A tyrosine stood out on one helix of the target, a DUF6884 domain-containing protein from Halobacteria. A serine-bearing loop and a helix carrying two histidines lay within the same site, and the starting design was a 90-residue minibinder. Every structure and binding outcome here was computed by a structure prediction model, and none was measured in an assay.

Target sequence: MSSLLVQACSKSKNEPGEAIPALELYSGYFFNIIKKSMREELFDEEMDICILSAEHGLIESDTKIEWYDNRMNAERAVELAPRVQTQLRETVSETYDEVIINVGGTYRLALEGISDAVDAKVYYIEGEGIGHKGHILKRVVRGEREPLTEAPI

Starting binder: SPKEIMRELRKMADKVAEEEDYSEESLEKLQTFIREHLTDEVIEALKERSSSPKAAENYESVLEKMLEAESMEDLLDAVFEFLDLYPGVQ

Computed backbone of the complex, before any changes:
Amino acid sequence: MSSLLVQACSKSKNEPGEAIPALELYSGYFFNIIKKSMREELFDEEMDICILSAEHGLIESDTKIEWYDNRMNAERAVELAPRVQTQLRETVSETYDEVIINVGGTYRLALEGISDAVDAKVYYIEGEGIGHKGHILKRVVRGEREPLTEAPI
Amino acid sequence: SPKEIMRELRKMADKVAEEEDYSEESLEKLQTFIREHLTDEVIEALKERSSSPKAAENYESVLEKMLEAESMEDLLDAVFEFLDLYPGVQ
């Protein structure tokens, strides 16, 4: 089973002084969970990651990008939505069985209607606060799927 | 009460993680709260709610990780591990 994780970027970023892979640039809590799972060799080998960036739109985790300071707002999210949906449809088409979305707040606006736009099953990581979402994310990136089908919290 | 302390710890950790405030001042503030409120009495009360000696042992080992953390990344990881031991909060 091939899965695609759509992860919103973080405000916190490393400052390497050069372009580096996007996954390495972002240093927020969810990225630390993902990277720790990879370091411990527990990350789901059937899962790929793409990142939703206010600056760059939808990018692959290994895309080299420079440090930037651009915060998502509702206007930018709506502006990006047609492009992000097209990118995601093309990325998902016949490649992934499921799409797992861990974005919140304003970033969600860029993904309105995505479950109708892609041919994969779409799941959202939901929780009461970032810690609960992180607990679910940790289990999911380690290959568990039960957290995605459990009753809402 | 232990339940209220665990709830406040979750709120503080959630806020730090959401705001991404990884300063040393934020680290010290959160560790100070842990040190002042997760007393021996509170830890023993939490252990009494656990279902096994192994689970009870985990409270003490993860508390040590929290107090020894030298970065907010390590602290948040330990805090959320600690909160996961308590079934009534998360």
């Amino acid at each position: 089973m091939s899965s695609l994780l759509v992860q919103a970027c973080s405000k916190s970023k490393n400052e390497p002084g050069e372009a580096i892979p996007a996954l390495e640039l972002y240093s927020g809590y969810f990225f630390n969970i993902i990277k720790k799972s990879m370091r411990e060799e527990l990350f789901d080998e059937e899962m790929d990651i793409c990142i939703l960036s206010a600056e760059h739109g939808l990018i692959e985790s290994d895309t080299k990008i420079e440090w930037y300071d651009n915060r998502m707002n509702a206007e930018r999210a709506v502006e990006l939505a047609p492009r992000v949906q097209t990118q995601l449809r093309e990325t998902v088409s016949e490649t992934y069985d499921e799409v797992i979305i861990n974005v919140g707040g304003t970033y969600r606006l860029a993904l309105e209607g995505i479950s109708d736009a892609v041919d994969a099953k779409v799941y959202y990581i939901e929780g009461e606060g970032i810690g609960h979402k992180g607990h679910i994310l940790k289990r999911v990136v380690r290959g568990e799927r039960e957290p995605l089908t459990e009753a809402p919290i | 009460s232990p339940k209220e302390i665990m709830r406040e710890l979750r709120k503080m950790a959630d806020k730090v993680a959401e705001e991404e405030d990884y300063s040393e001042e934020s680290l010290e503030k959160l560790q100070t709260f842990i040190r002042e409120h997760l007393t021996d009495e509170v830890i023993e009360a939490l252990k009494e709610r656990s279902s096994s000696p192994k689970a009870a042992e985990n409270y003490e080992s993860v508390l040590e990780k929290m107090l020894e953390a030298e970065s907010m990344e390590d602290l948040l990881d330990a805090v959320f591990e600690f909160l996961d031991l308590y079934p009534g909060v998360q």

That tyrosine, target Y29, met binder A17 from helix 1 and L76 and F80 from helix 5. Binder D14 and E20 hydrogen-bonded to the target's backbone, and binder D77 paired with target K36.

## Trial 1

With A17F+E18V+E73S+D77I, the binder was predicted to bind worse than the start, which remained the running best. A17 had rested against target Y29 and I130, E18 had grazed I130, E73 had touched N32, and D77 had paired with K36. The variant could not be placed reliably, so crowding at position 17 and a lost salt bridge were only possible explanations.

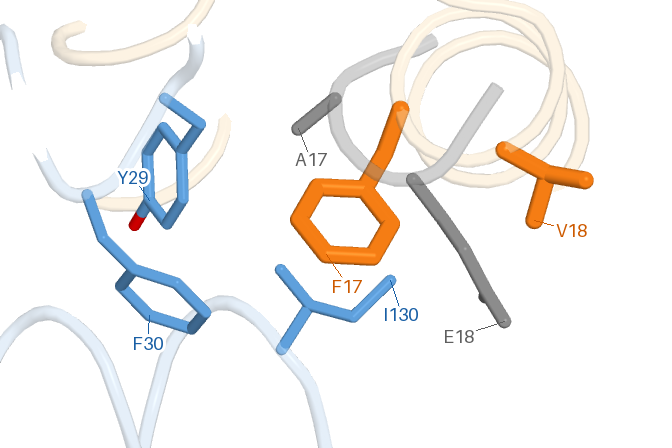
A17F and E18V near target Y29, F30 and I130, with old side chains gray, new ones orange and target residues blue. Throughout, dashed lines are the polar contacts of just the one model drawn; a bond that most other predictions lack is treated as absent in the text.

## Trial 2

Introduced into the starting binder, D14L+E20L+F80D+Q90H severely impaired predicted binding. D14 had hydrogen-bonded to the backbone of target G131, and E20 to that of K11 and S12. F80 had lain against Y29 and G131, while Q90 only brushed E128. No dependable pose emerged. Leucine side chains cannot hydrogen-bond and aspartate is a poor replacement for a ring, but no single cause was isolated.

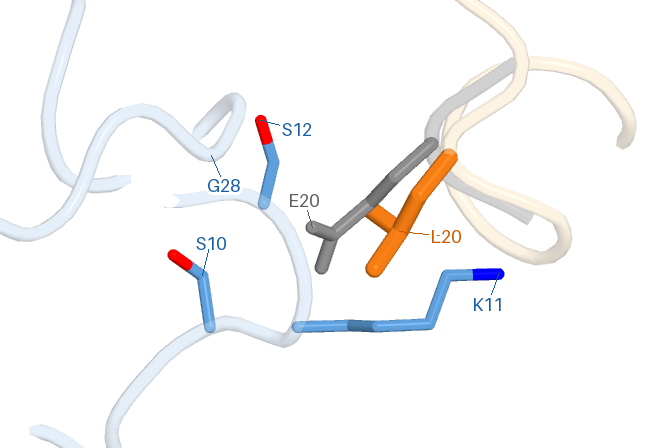
E20L, overlaid on the earlier pose, beside target S10, K11, S12 and G28.

## Trial 3

For D14N+E18A, computed affinity fell relative to the running best. Both substitutions removed negative charge from helix 1, where D14 had bonded to target G131 and E18 had skimmed I130. The variant's placement was too uncertain for contacts to explain the loss.

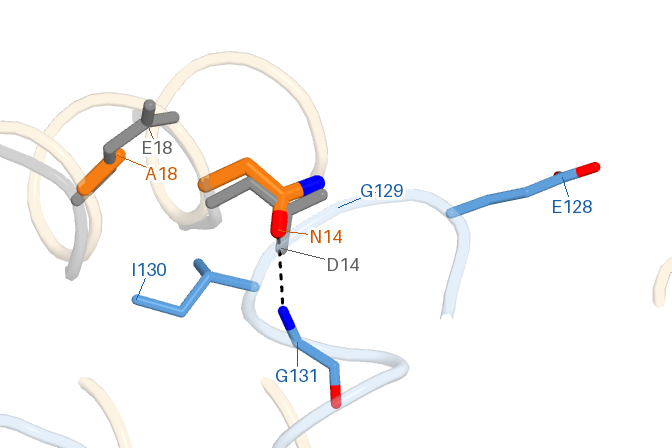
D14N and E18A beside target E128, G129, I130 and G131.

## Trial 4

S71D+E73L likely made a far tighter binder, according to the prediction, and became the running best. Loop residue D71 formed a salt bridge with target K36, where serine had made no lasting contact. On helix 5, L73 packed against target Y29, N32 and K36, whereas glutamate had met only N32. Leucine plausibly suited the tyrosine ring and the lysine's hydrocarbon stem, though neither substitution was tested alone. The pose also shifted: binder E20 exchanged its bond to target K11 for bonds to S12 and the Y29 backbone.

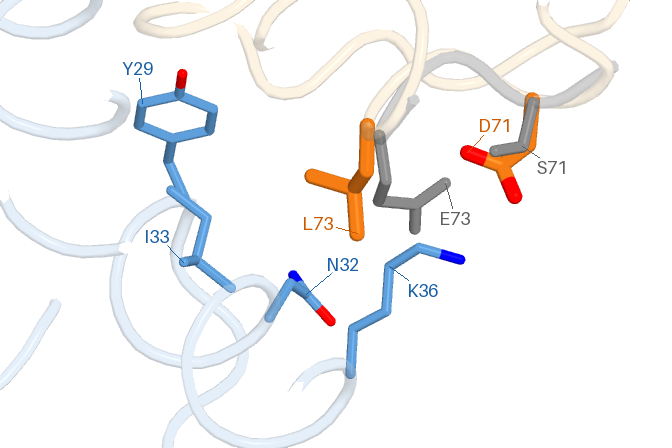
E73L and S71D near target Y29, N32, I33 and K36, with the earlier binder overlaid on the variant's pose.

## Trial 5

L73M+L76E seemed to hurt predicted binding badly. M73 kept leucine's partners and added target I33, but E76 scarcely reached target Y29, against which L76 had packed. Replacing that nonpolar contact with a charge was the likelier cost.

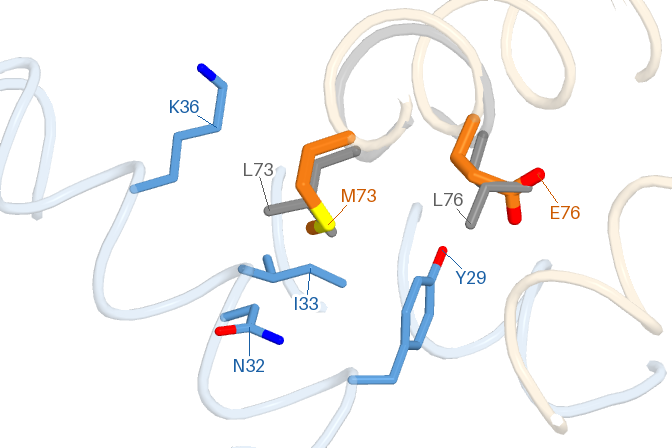
L73M and L76E with target Y29, N32, I33 and K36.

## Trial 6

According to the structural model, R10L+F80L decreased binding. On helix 1, L10 lost arginine's salt bridge to target E128. L80 still met target G131, H132 and H135, though perhaps less snugly than a flat ring. Binder E20 also lost a hydrogen bond to target S12, leaving several candidate causes.

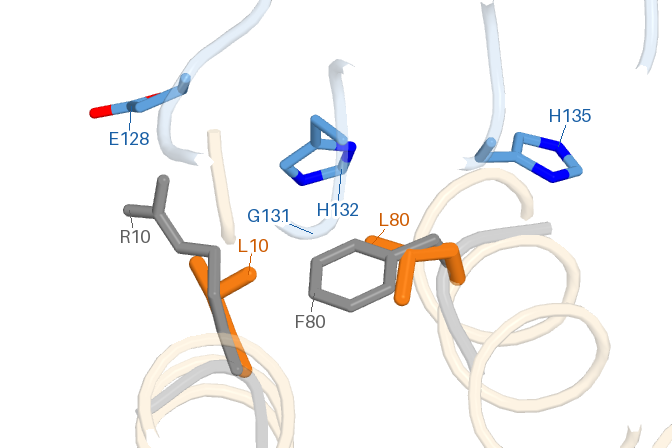
F80L and R10L with target E128, G131, H132 and H135.

## Trial 7

With D74P+E81P, the binder was expected to bind worse. P74 gave up a salt bridge to target K36, and P81 a faint contact with H135. The pose moved, separating binder A17 from target Y29 and breaking a bond between binder E20 and target S12. Proline lacks a backbone amide hydrogen, so the pair may have distorted helix 5.

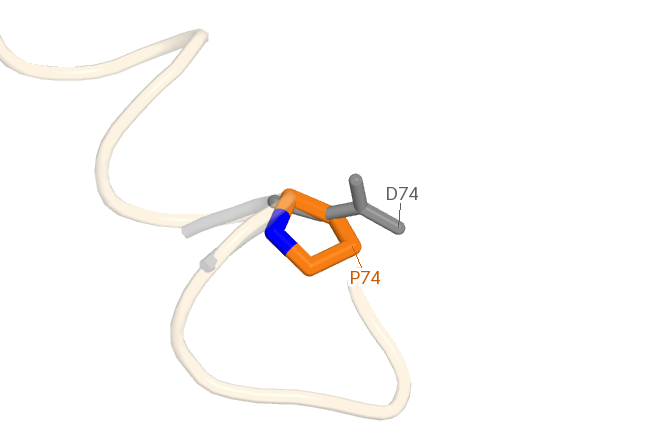
D74P, with the earlier binder overlaid on the variant's pose and no target residue near enough to draw.

## Trial 8

Introducing R10E+D84E had little effect on modelled binding, and the pair was not kept. E10 replaced the salt bridge to target E128 with a like charge. E84 brushed target H132 and H135 as aspartate had, and also R139. The bridge therefore looked dispensable, which cast suspicion on F80L in trial 6.

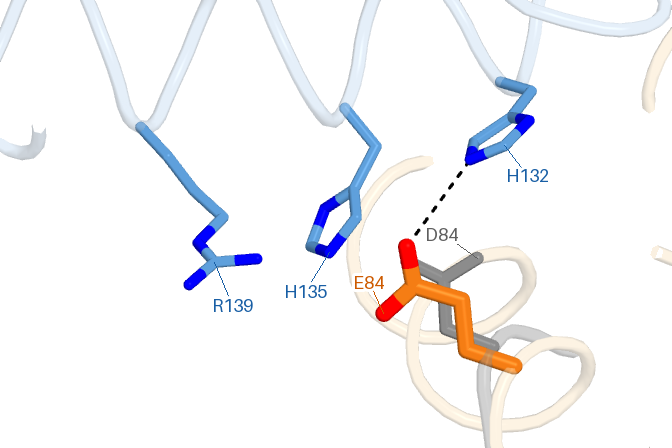
D84E near target H132, H135 and R139.

## Trial 9

For D14I+E20L, predicted affinity fell steeply. I14 lost the hydrogen bond to target G131. In the loop, L20 lay against target G28 and Y29 but could not reproduce glutamate's bonds to S12 and the Y29 backbone. Binder F80 also lost its packing against both target histidines. Nonpolar contact apparently could not replace these polar anchors.

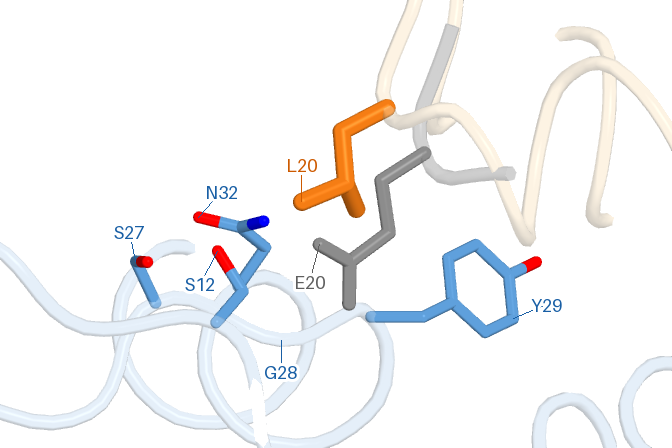
E20L among target S12, S27, G28, Y29 and N32.

## Trial 10

K3L+V62T likely made the binder tighter in the model, and both were carried forward. Neither position, on helices 1 and 4 respectively, touched the target consistently before or after. Binder Q90 gained packing against target H132, but the contacts offered no direct explanation.

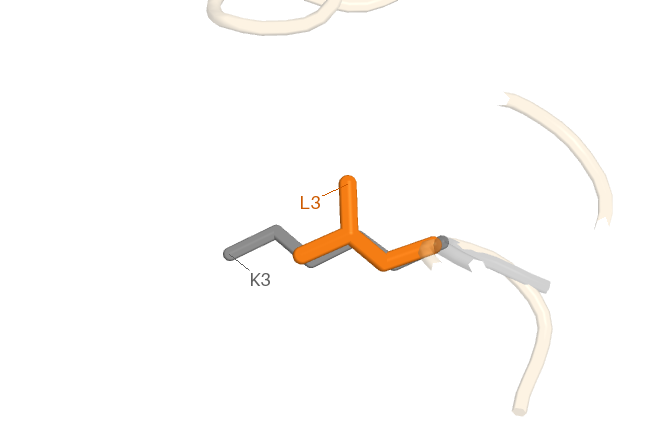
K3L, with no target residue within drawing distance.

## Trial 11

D14N+Y22F+E81G+V89F seemed to help predicted binding, and the variant became the running best. N14 preserved the bond to the target's G131 backbone, suggesting that it needed no charge. Loop residue F22 settled against target Y29, which tyrosine had only grazed. G81 made less contact with target H135 than glutamate had, and position 89 stayed out of the interface. Closer aromatic packing was a plausible gain, but it was not isolated.

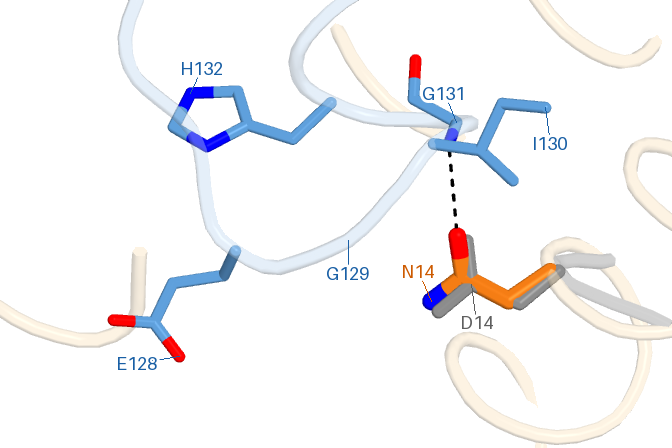
D14N beside target residues E128 through H132.

## Trial 12

According to the model, D74F+F80Y greatly decreased binding. D74 had paired with target K36, and F80 had fitted against G131, H132 and H135. The variant had no trustworthy pose. Either the lost charge pair or a hydroxyl pushed into a close fit could have been responsible.

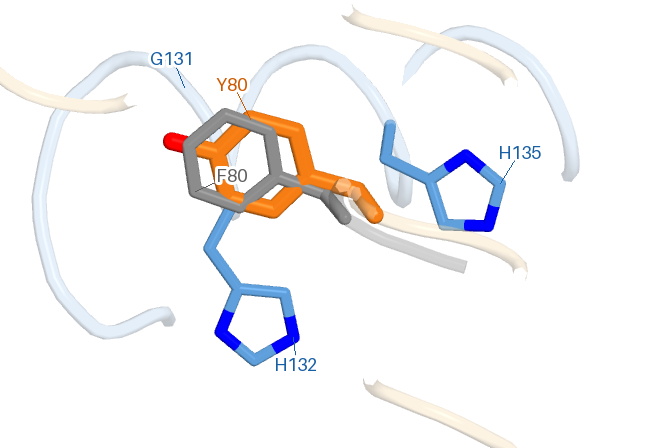
F80Y with target G131, H132 and H135.

## Trial 13

With M6L+K54R, the binder was predicted to bind about equally well, and the running best stood. These conservative substitutions, on helices 1 and 4, involved no persistent target contact before or after.

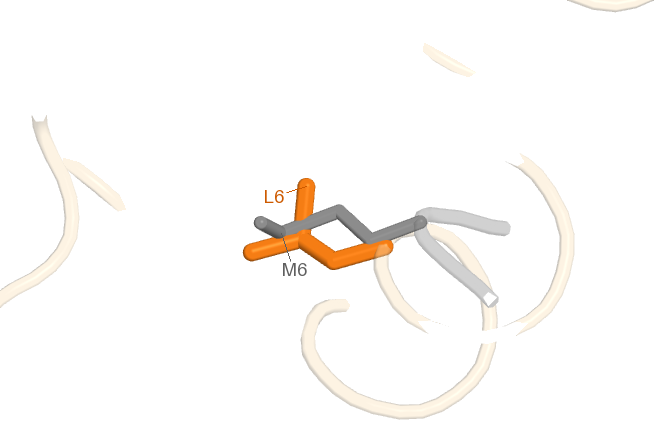
M6L, with no target residue close enough to show.

## Trial 14

Introducing D74F+L76I had essentially no effect on computed binding, and neither was retained. I76 packed against target Y29 as leucine had. The salt bridges from binder positions 71 and 74 to target K36 disappeared, while binder N14 gained bonds to the backbone of target E128 and H132, perhaps compensating. Tolerance of D74F here pointed toward F80Y as the problem in trial 12.

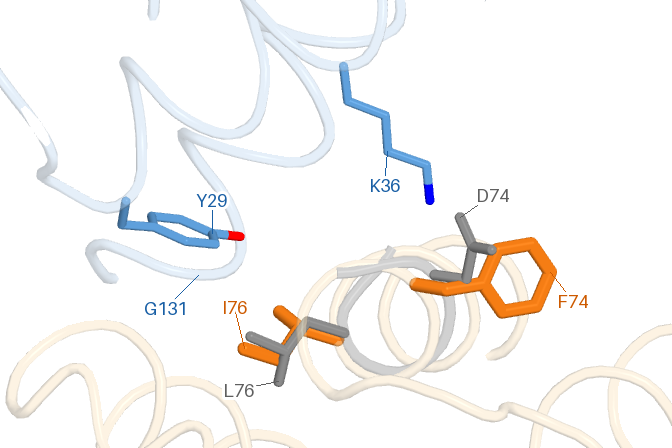
L76I and D74F with target Y29, K36 and G131.

## Trial 15

For R10H+F22V, modelled affinity dropped sharply. H10 gained a bond to the backbone of target E128, but V22 lost phenylalanine's contact with Y29. Nearby, binder E20 lost its bonds to target S12 and Y29. The ring at position 22 may have both covered the tyrosine and positioned the binder's loop.

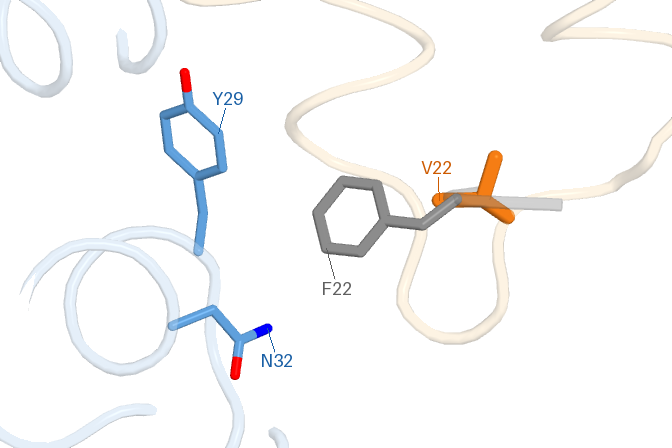
F22V near target Y29 and N32.

## Trial 16

E18A+D77L+F80N+D84Y likely made a far looser binder, by prediction, and was not kept. E18 had packed against target I130, D77 had bonded to H135 and K138, F80 had covered G131 and both histidines, and D84 had hydrogen-bonded to H132. No reliable pose remained. All four faced the same target helix, and their effects could not be separated.

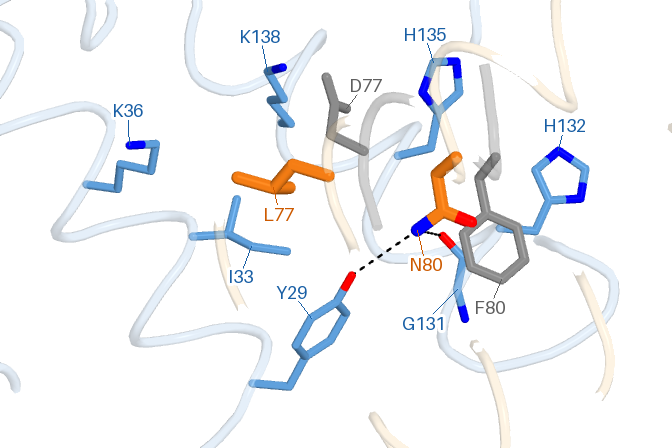
F80N and D77L with target Y29, I33, K36, G131, H132, H135 and K138.

## The design and the site

The overall best came from trial 11 and carried K3L+D14N+Y22F+V62T+S71D+E73L+E81G+V89F. It was predicted to bind far better than the start, with a confidently modelled interface.

Final binder: SPLEIMRELRKMANKVAEEEDFSEESLEKLQTFIREHLTDEVIEALKERSSSPKAAENYESTLEKMLEAEDMLDLLDAVFGFLDLYPGFQ

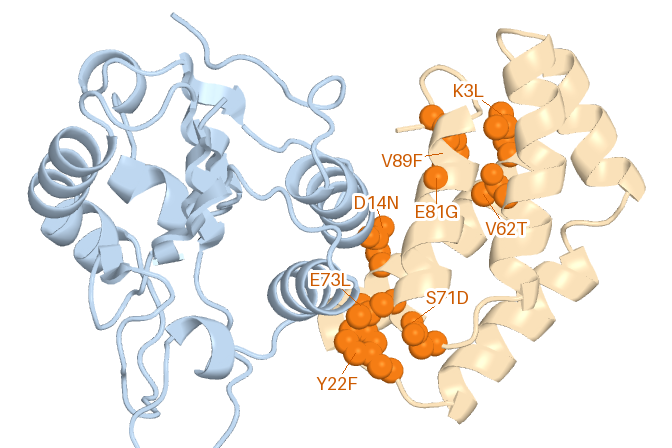
The final complex, with the target pale blue, the binder pale orange and side chains that differ from the start as orange spheres.

The predictions favored nonpolar cover around target Y29: binder A17, a phenylalanine at 22, leucine at 73, and leucine or isoleucine at 76. They also favored binder F80 against target G131, H132 and H135. Every variant replacing it fared worse, although substitutions always came in groups, so individual preferences remained inferences.

The favored polar anchors were asparagine or aspartate at binder position 14, for the target's G131 backbone, and glutamate at 20, for target S12 and the Y29 backbone. Binder D77 and D84 bonded to the histidine-bearing helix. Binder D71 and D74 complemented target K36, though those bridges could be lost without a net predicted cost.

The predictions argued against making binder positions 14 and 20 nonpolar, shrinking 22, charging 76, replacing the phenylalanine at 80, or placing prolines in helix 5.